The surface this nanobody covers spans strands, neighboring loops and a helical patch on its target, a CBS-domain signal transduction protein from Halobacteriales.

Target: MSSAITVREIMTREFLGVSESDDLLETVELLLDEAADCAVVLRGRDPVGALDERDALSLLVGETDPAAATVTDAMDDGIVRVASNASLTAAAEAMAREEVDWLLVVEDEPVGVVSAYDIATASTIAPVAEEGTVSTATDPSPTYDTQGICEHCGTLTHDLVTVNGQSICANCREN

Starting nanobody: QVQLVESGGGLVQPGRSLRLSCAASGYILRLQEVAWYRQAPGKQRELVASITVFGRTNYADSVKGRFTISRDNGKNTVYLQMNSLKPEDTAVYYCNVVLLNYWGQGTQVTVSS

Here is the predicted structure of the unmutated complex.
Amino acid sequence: MSSAITVREIMTREFLGVSESDDLLETVELLLDEAADCAVVLRGRDPVGALDERDALSLLVGETDPAAATVTDAMDDGIVRVASNASLTAAAEAMAREEVDWLLVVEDEPVGVVSAYDIATASTIAPVAEEGTVSTATDPSPTYDTQGICEHCGTLTHDLVTVNGQSICANCREN
Amino acid sequence: QVQLVESGGGLVQPGRSLRLSCAASGYILRLQEVAWYRQAPGKQRELVASITVFGRTNYADSVKGRFTISRDNGKNTVYLQMNSLKPEDTAVYYCNVVLLNYWGQGTQVTVSS
């Protein structure tokens, strides 16, 4: 049995899948409208690249007219993959090594994406036994350890309980 | 808990029409290219039609001019209008999100006199 959370458990399926020939501005508008982190770019059926907001900004400062650009004009060639059963640590290390903020999650085929934000969020809400394996943290204060922020409403309180790995205050718990 | 549910299949006579629907729950189809595949008994699954995020369509040669794929993003649904049906169109039809590994359960289309 494993106590480690895998990429499959935290990945998201809410990202754009677009073609190299798709219009850049329409794609960027849809990224913003859907609040998606990234677009995976396809050549035929194969993922061949990635496009995010930094890529779009980089094109704006260059010589290409954004109104006439396609996805291919702005995208990063290549896409960094991770297995769905990989640990969060392995995923974070891959992001750091490849200098990317998200990874394409694959089994035999793509199944989602995972971002640095997804990893950070999962790490802050990991279940903790009574002894606390957070002993790897040289915590600055015991008071700070017993007082936390409700992950639902953002209230700083001592009255937190862990529900499915999420710290929730009494008010949110009663809803 | 993404679920794709196909409907609209059935038994029809050659030359008639059917309209298939693929409704999604737990996922926003607007984000992805969506395709219809079909599989006849003993055969490999084959692409029938696809529609991109921006509405561009592609069709297998065997169905061009007879089938039309469309999407209604407001209903989170993709359709396949099948006209002038032939016995060789008999198959289970599946909805698929092209990039992701999402498939519906399939709906049977049988074209027989």

All structures and outcomes here are computed predictions, plausible but not verified by measurement. Residues are numbered sequentially along each chain, not by an antibody scheme. Every swap is made in the nanobody, and each trial is compared with the working design, the best so far.

Problem: Is the L100→F variant predicted to hold the target more tightly?

Solution: Seemingly not; its grip stays similar. In CDR3, L100 rests against target F15 and V111. The phenylalanine ring also reaches target R13 and P110, without evident benefit.

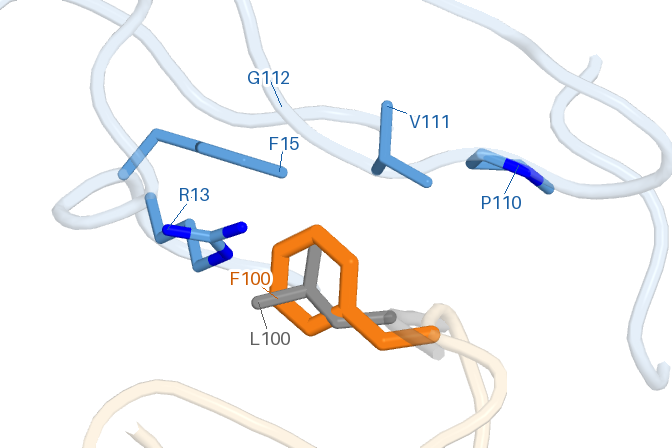
L100→F (old side chain gray, new orange) beside target R13, F15, P110 and V111 (blue). The close-ups each come from a single predicted structure, whose polar contacts are dashed; the discussion ignores those that don't recur across predictions.

Problem: Tell me if L99→R compromises predicted binding.

Solution: Yes, it does. L99, in CDR3, lies against nonpolar target F15, V40 and P110. Arginine instead meets target L42 and hydrogen-bonds to S19, while the pose shifts and hydrogen bonds elsewhere break. The patch probably suits a charged side chain poorly.

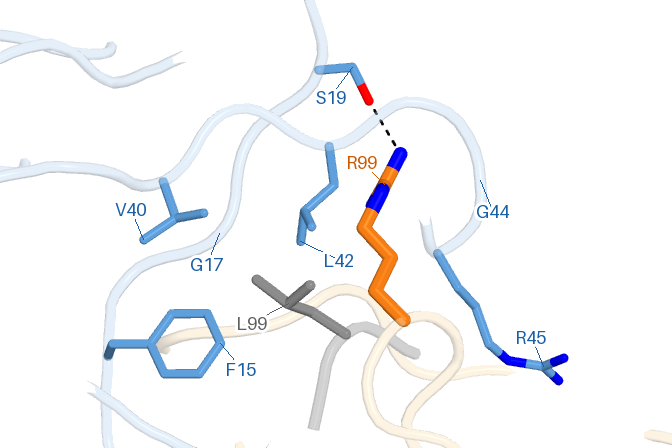
L99→R with target F15, S19, V40 and L42.

Problem: For predicted binding, is V53→I + L99→V an improvement or a regression?

Solution: Neither; it performs on par. In CDR2, isoleucine settles against target V18 and L30, where valine only grazed G17 and L30. V99 keeps target F15 but trades V40 and P110 for L42. A gain and a loss may cancel.

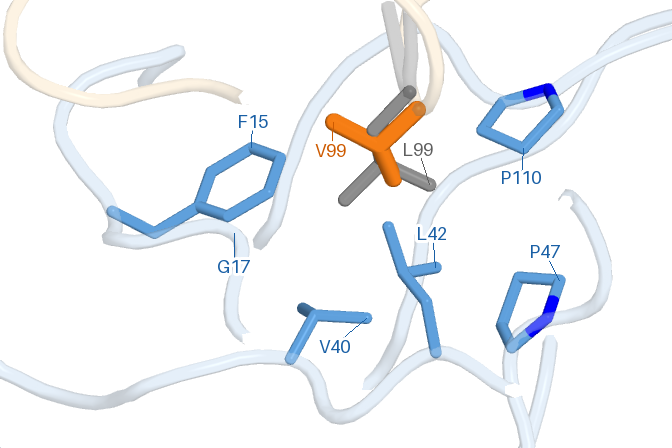
L99→V with target F15, V40, L42 and P110.

Problem: Is the L99→F variant expected to grip more tightly?

Solution: Seemingly not; its grip loosens. The ring leaves leucine's partners for target L42, and hydrogen bonds to target R13 and R45 disappear. Though nonpolar, phenylalanine is probably the wrong shape here.

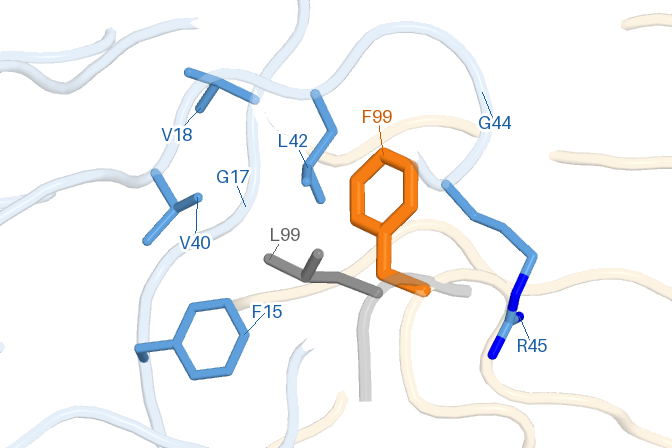
L99→F with target F15, V40 and L42.

Problem: Tell me if F54→W compromises modelled binding.

Solution: Yes, severely. In CDR2, both rings lie against target D22 and the helix residues E26, T27 and L30. These unchanged partners do not explain the drop, though tryptophan may be too bulky.

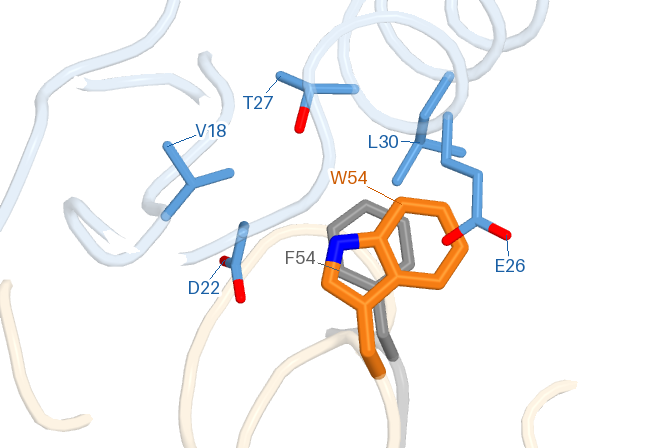
F54→W with target D22, E26, T27 and L30.

Problem: Does F54→Y improve or worsen predicted binding?

Solution: It is a large regression. Tyrosine keeps phenylalanine's partners and adds hydrogen bonding to target T27, while nanobody R56 loses its bond to target S21. Fitting the hydroxyl may cost more than it returns.

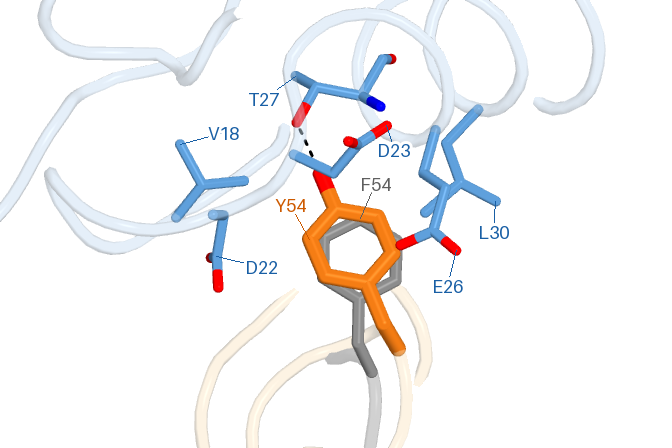
F54→Y with target D22, E26, T27 and L30.

Problem: Is the R30→L + F54→Y variant predicted to hold on more tightly?

Solution: Seemingly not; its grip loosens sharply. Leucine cannot form the salt bridge from R30, in CDR1, to target E34, but the modelled complex is too uncertain to read contacts from. F54→Y alone already causes a large drop, so leucine's share is unknown.

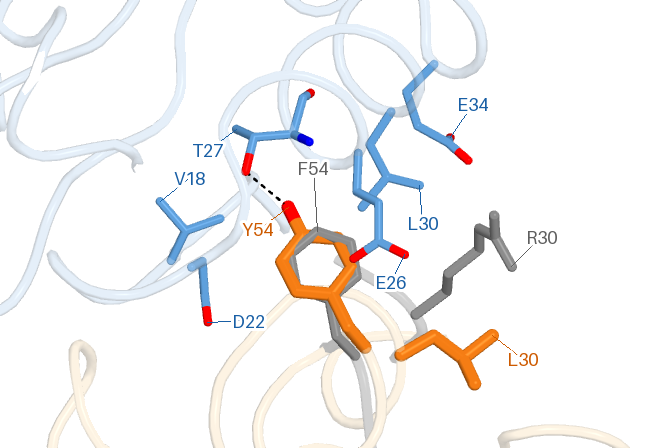
R30→L + F54→Y with target D22, E26, T27, L30 and E34.

Problem: Tell me if Y27→F + Q32→N compromises predicted binding.

Solution: Yes, it suffers. Within CDR1, N32 preserves glutamine's hydrogen bond to the backbone of target F15. F27, lacking a hydroxyl, loses the bond to target R13's backbone, and nanobody Y102 also releases R13. That loosened anchor is a plausible cause, though neither swap is isolated.

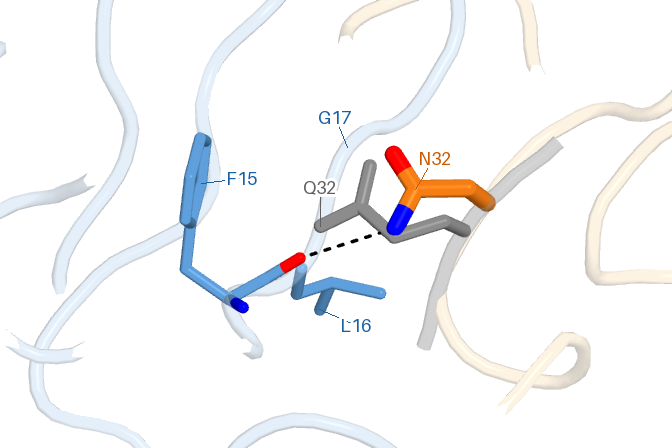
Q32→N with target F15, L16 and G17.

Problem: In modelled binding, is L100→Y an improvement or a regression?

Solution: A regression. Tyrosine keeps target F15 and V111, adds P110 and hydrogen-bonds to R13's backbone, but nanobody Y27 and Y102 lose their bonds to R13. Since phenylalanine is tolerated, the hydroxyl probably displaces useful partners.

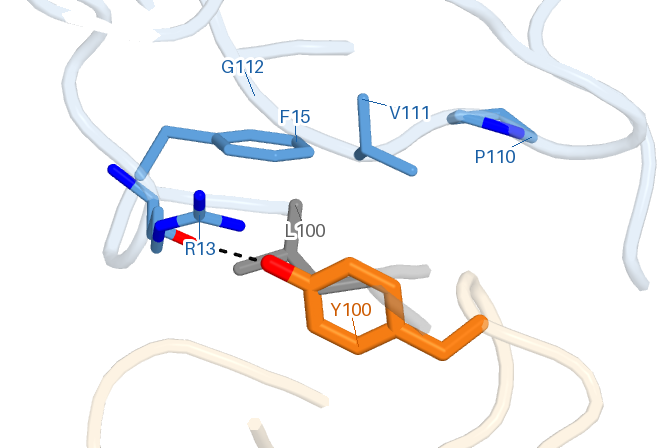
L100→Y with target R13, F15, P110 and V111.

Problem: Is the E33→I variant expected to hold the target more tightly?

Solution: Seemingly yes. The CDR1 glutamate only brushes target G17, whereas isoleucine nestles against strand residues G17, V18, S19 and L42. A branched hydrocarbon probably suits this largely nonpolar surface better than a charge. The swap joins the working design.

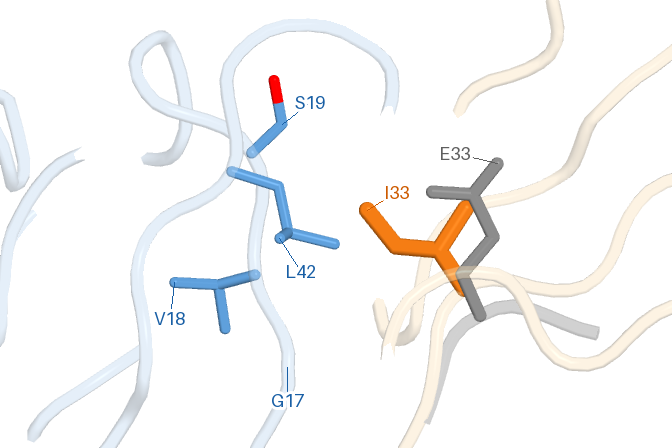
E33→I with target G17, V18, S19 and L42.

Problem: Tell me if R30→N compromises predicted binding.

Solution: Yes, it weakens it. Short, neutral asparagine scarcely reaches target E34, and the lost salt bridge is the likely reason.

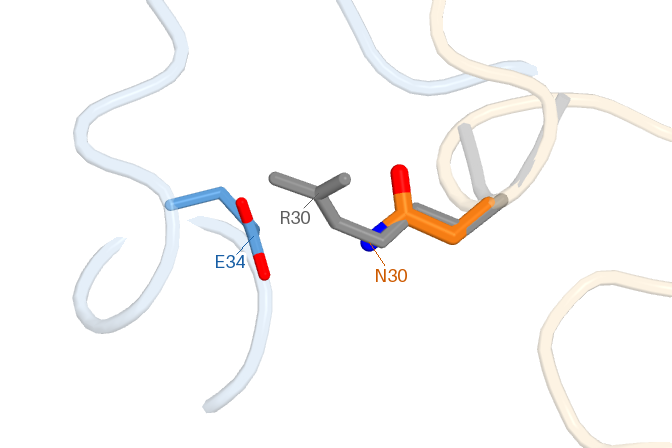
R30→N with target E34.

Problem: With I33 in place, does F54→Y improve or worsen predicted binding?

Solution: It is again a large regression. Phenylalanine sits against the target helix, but the tyrosine variant yields no dependable placement, so contacts cannot explain the result.

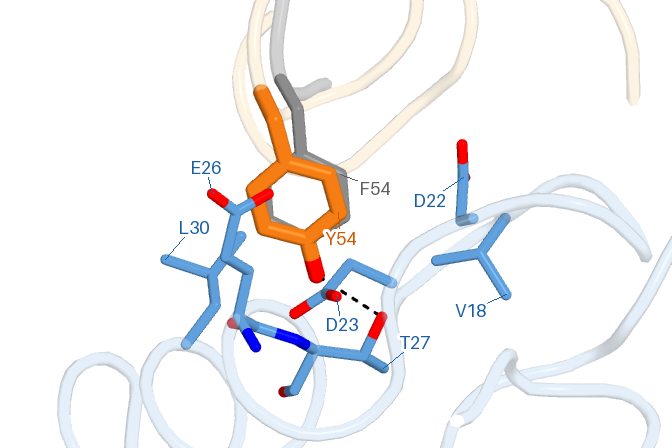
F54→Y with target D22, E26, T27 and L30.

Problem: Is the V53→P + N58→D variant predicted to grip more tightly?

Solution: Seemingly yes. In CDR2, proline exchanges valine's contact with target L30 for light touches on G17, V18 and L30; position 58 makes no lasting contact either way. Nanobody I33 gains a backbone hydrogen bond to target G17, while T52 meets target D22 and F54 meets target V18. Proline may favorably shape the loop, but credit cannot be divided. Both swaps carry forward.

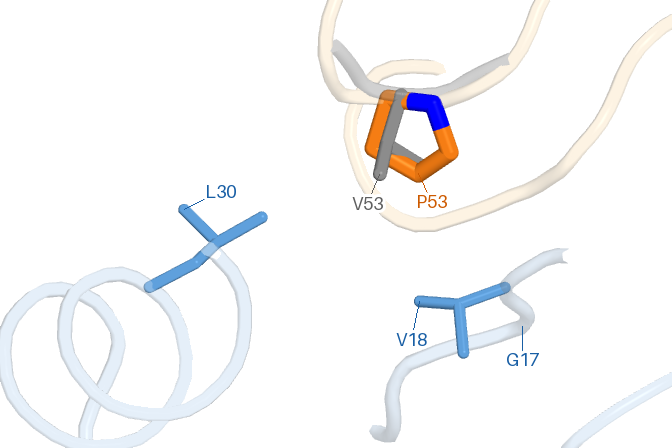
V53→P with target G17, V18 and L30.

Problem: Tell me if L100→S compromises expected binding.

Solution: Yes, it is compromised. Serine loses target V111 and only skims F15, and nanobody Y27 lets go of target R13. Despite a new hydrogen bond from nanobody N101 to target E109, the site seems to need more nonpolar bulk.

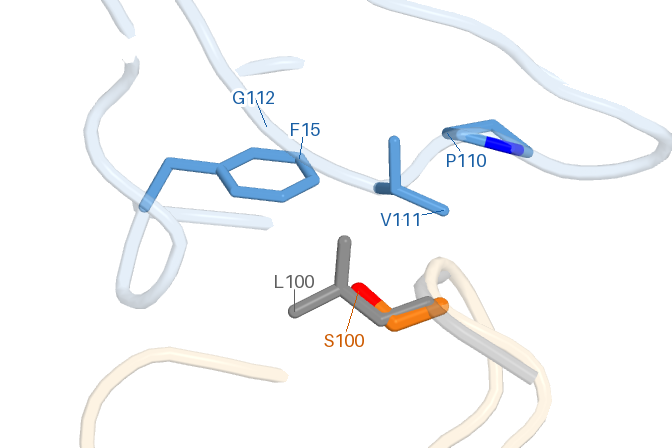
L100→S with target F15, P110 and V111.

Problem: For predicted binding, is I33→L + F54→L an improvement or a regression?

Solution: Neither; it is about level. Of isoleucine's target partners, L33 retains only L42, while L54 keeps D22 and the helix but loses V18. A smaller residue at 54 might offset a poorer fit at 33.

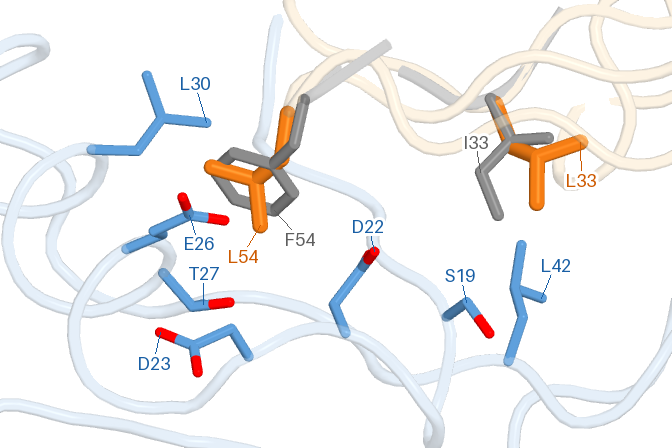
I33→L + F54→L with target S19, D22, E26, T27, L30 and L42.

Problem: Is the F54→V variant modelled to hold on more tightly?

Solution: Seemingly yes. Valine keeps target D22, E26 and T27 but gives up V18 and L30. Nanobody Y27 and I28 gain target E14, and P53 gains L16, although I33's backbone bond and R56's salt bridge to target D22 disappear. The contacts give no clear explanation, but less bulk may ease seating against the helix. The working design takes the swap.

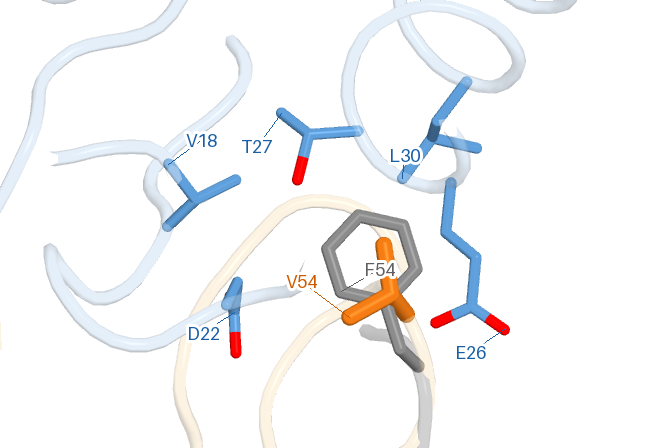
F54→V with target V18, D22, E26, T27 and L30.

Problem: Tell me if V98→W compromises predicted binding.

Solution: No, it stays intact. In CDR3, tryptophan keeps valine's contacts with target L42 and R45 and adds G44, perhaps balancing the hydrogen bonds that nanobody Y37 and N96 lose to R45.

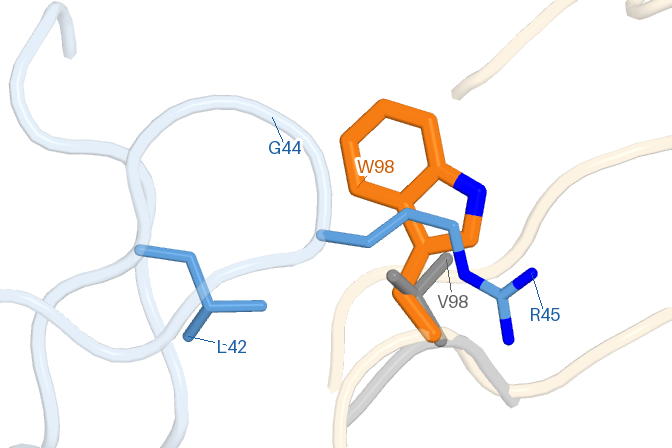
V98→W with target L42, G44 and R45.

Problem: In expected binding, is R30→K an improvement or a regression?

Solution: Neither; the two are comparable. Lysine preserves the salt bridge to target E34, suggesting that either long, positive side chain serves.

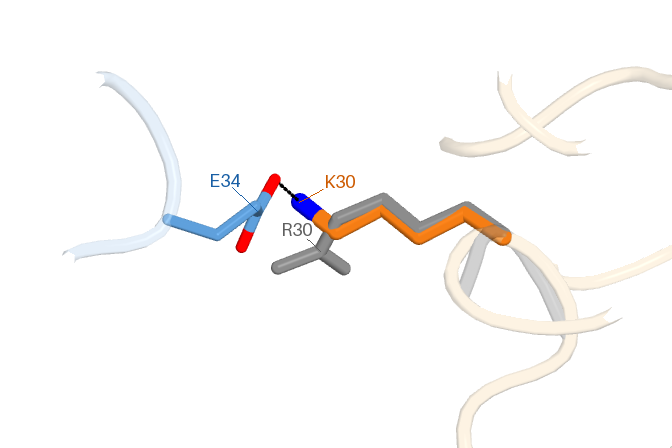
R30→K with target E34.

The best design overall carries E33→I + V53→P + F54→V + N58→D. Its predicted binding is far better than the starting nanobody's, and its interface is modelled with confidence.

Final nanobody: QVQLVESGGGLVQPGRSLRLSCAASGYILRLQIVAWYRQAPGKQRELVASITPVGRTDYADSVKGRFTISRDNGKNTVYLQMNSLKPEDTAVYYCNVVLLNYWGQGTQVTVSS

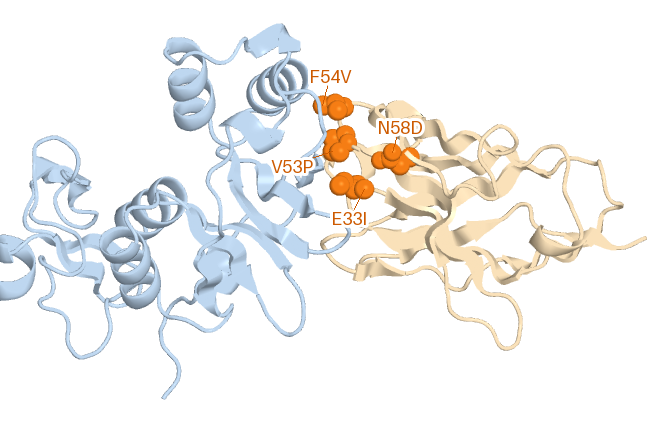
The final complex, with the target pale blue, the nanobody pale orange and the changed side chains as orange spheres.

Against this target, the predictions favor nonpolar side chains of the right size along the strands: isoleucine at 33 against target V18, S19 and L42, leucine at 99 by target F15 and V40, and leucine or phenylalanine at 100 by target F15 and V111. Beside the helix they favor a small valine at 54, along with the pairing of P53 and D58.

Polar contacts frame this core. The predictions favor arginine or lysine at 30 for target E34 and retaining Y27 and Q32, which bond to the backbone of target R13 and F15. Nanobody L31 also stays in place against target E14, L16 and E34, though it is never varied. They disfavor tryptophan or tyrosine at 54, arginine or phenylalanine at 99, serine or tyrosine at 100, and asparagine at 30. An added hydrogen bond or larger ring is no guarantee of better predicted binding, especially when it unsettles neighboring contacts.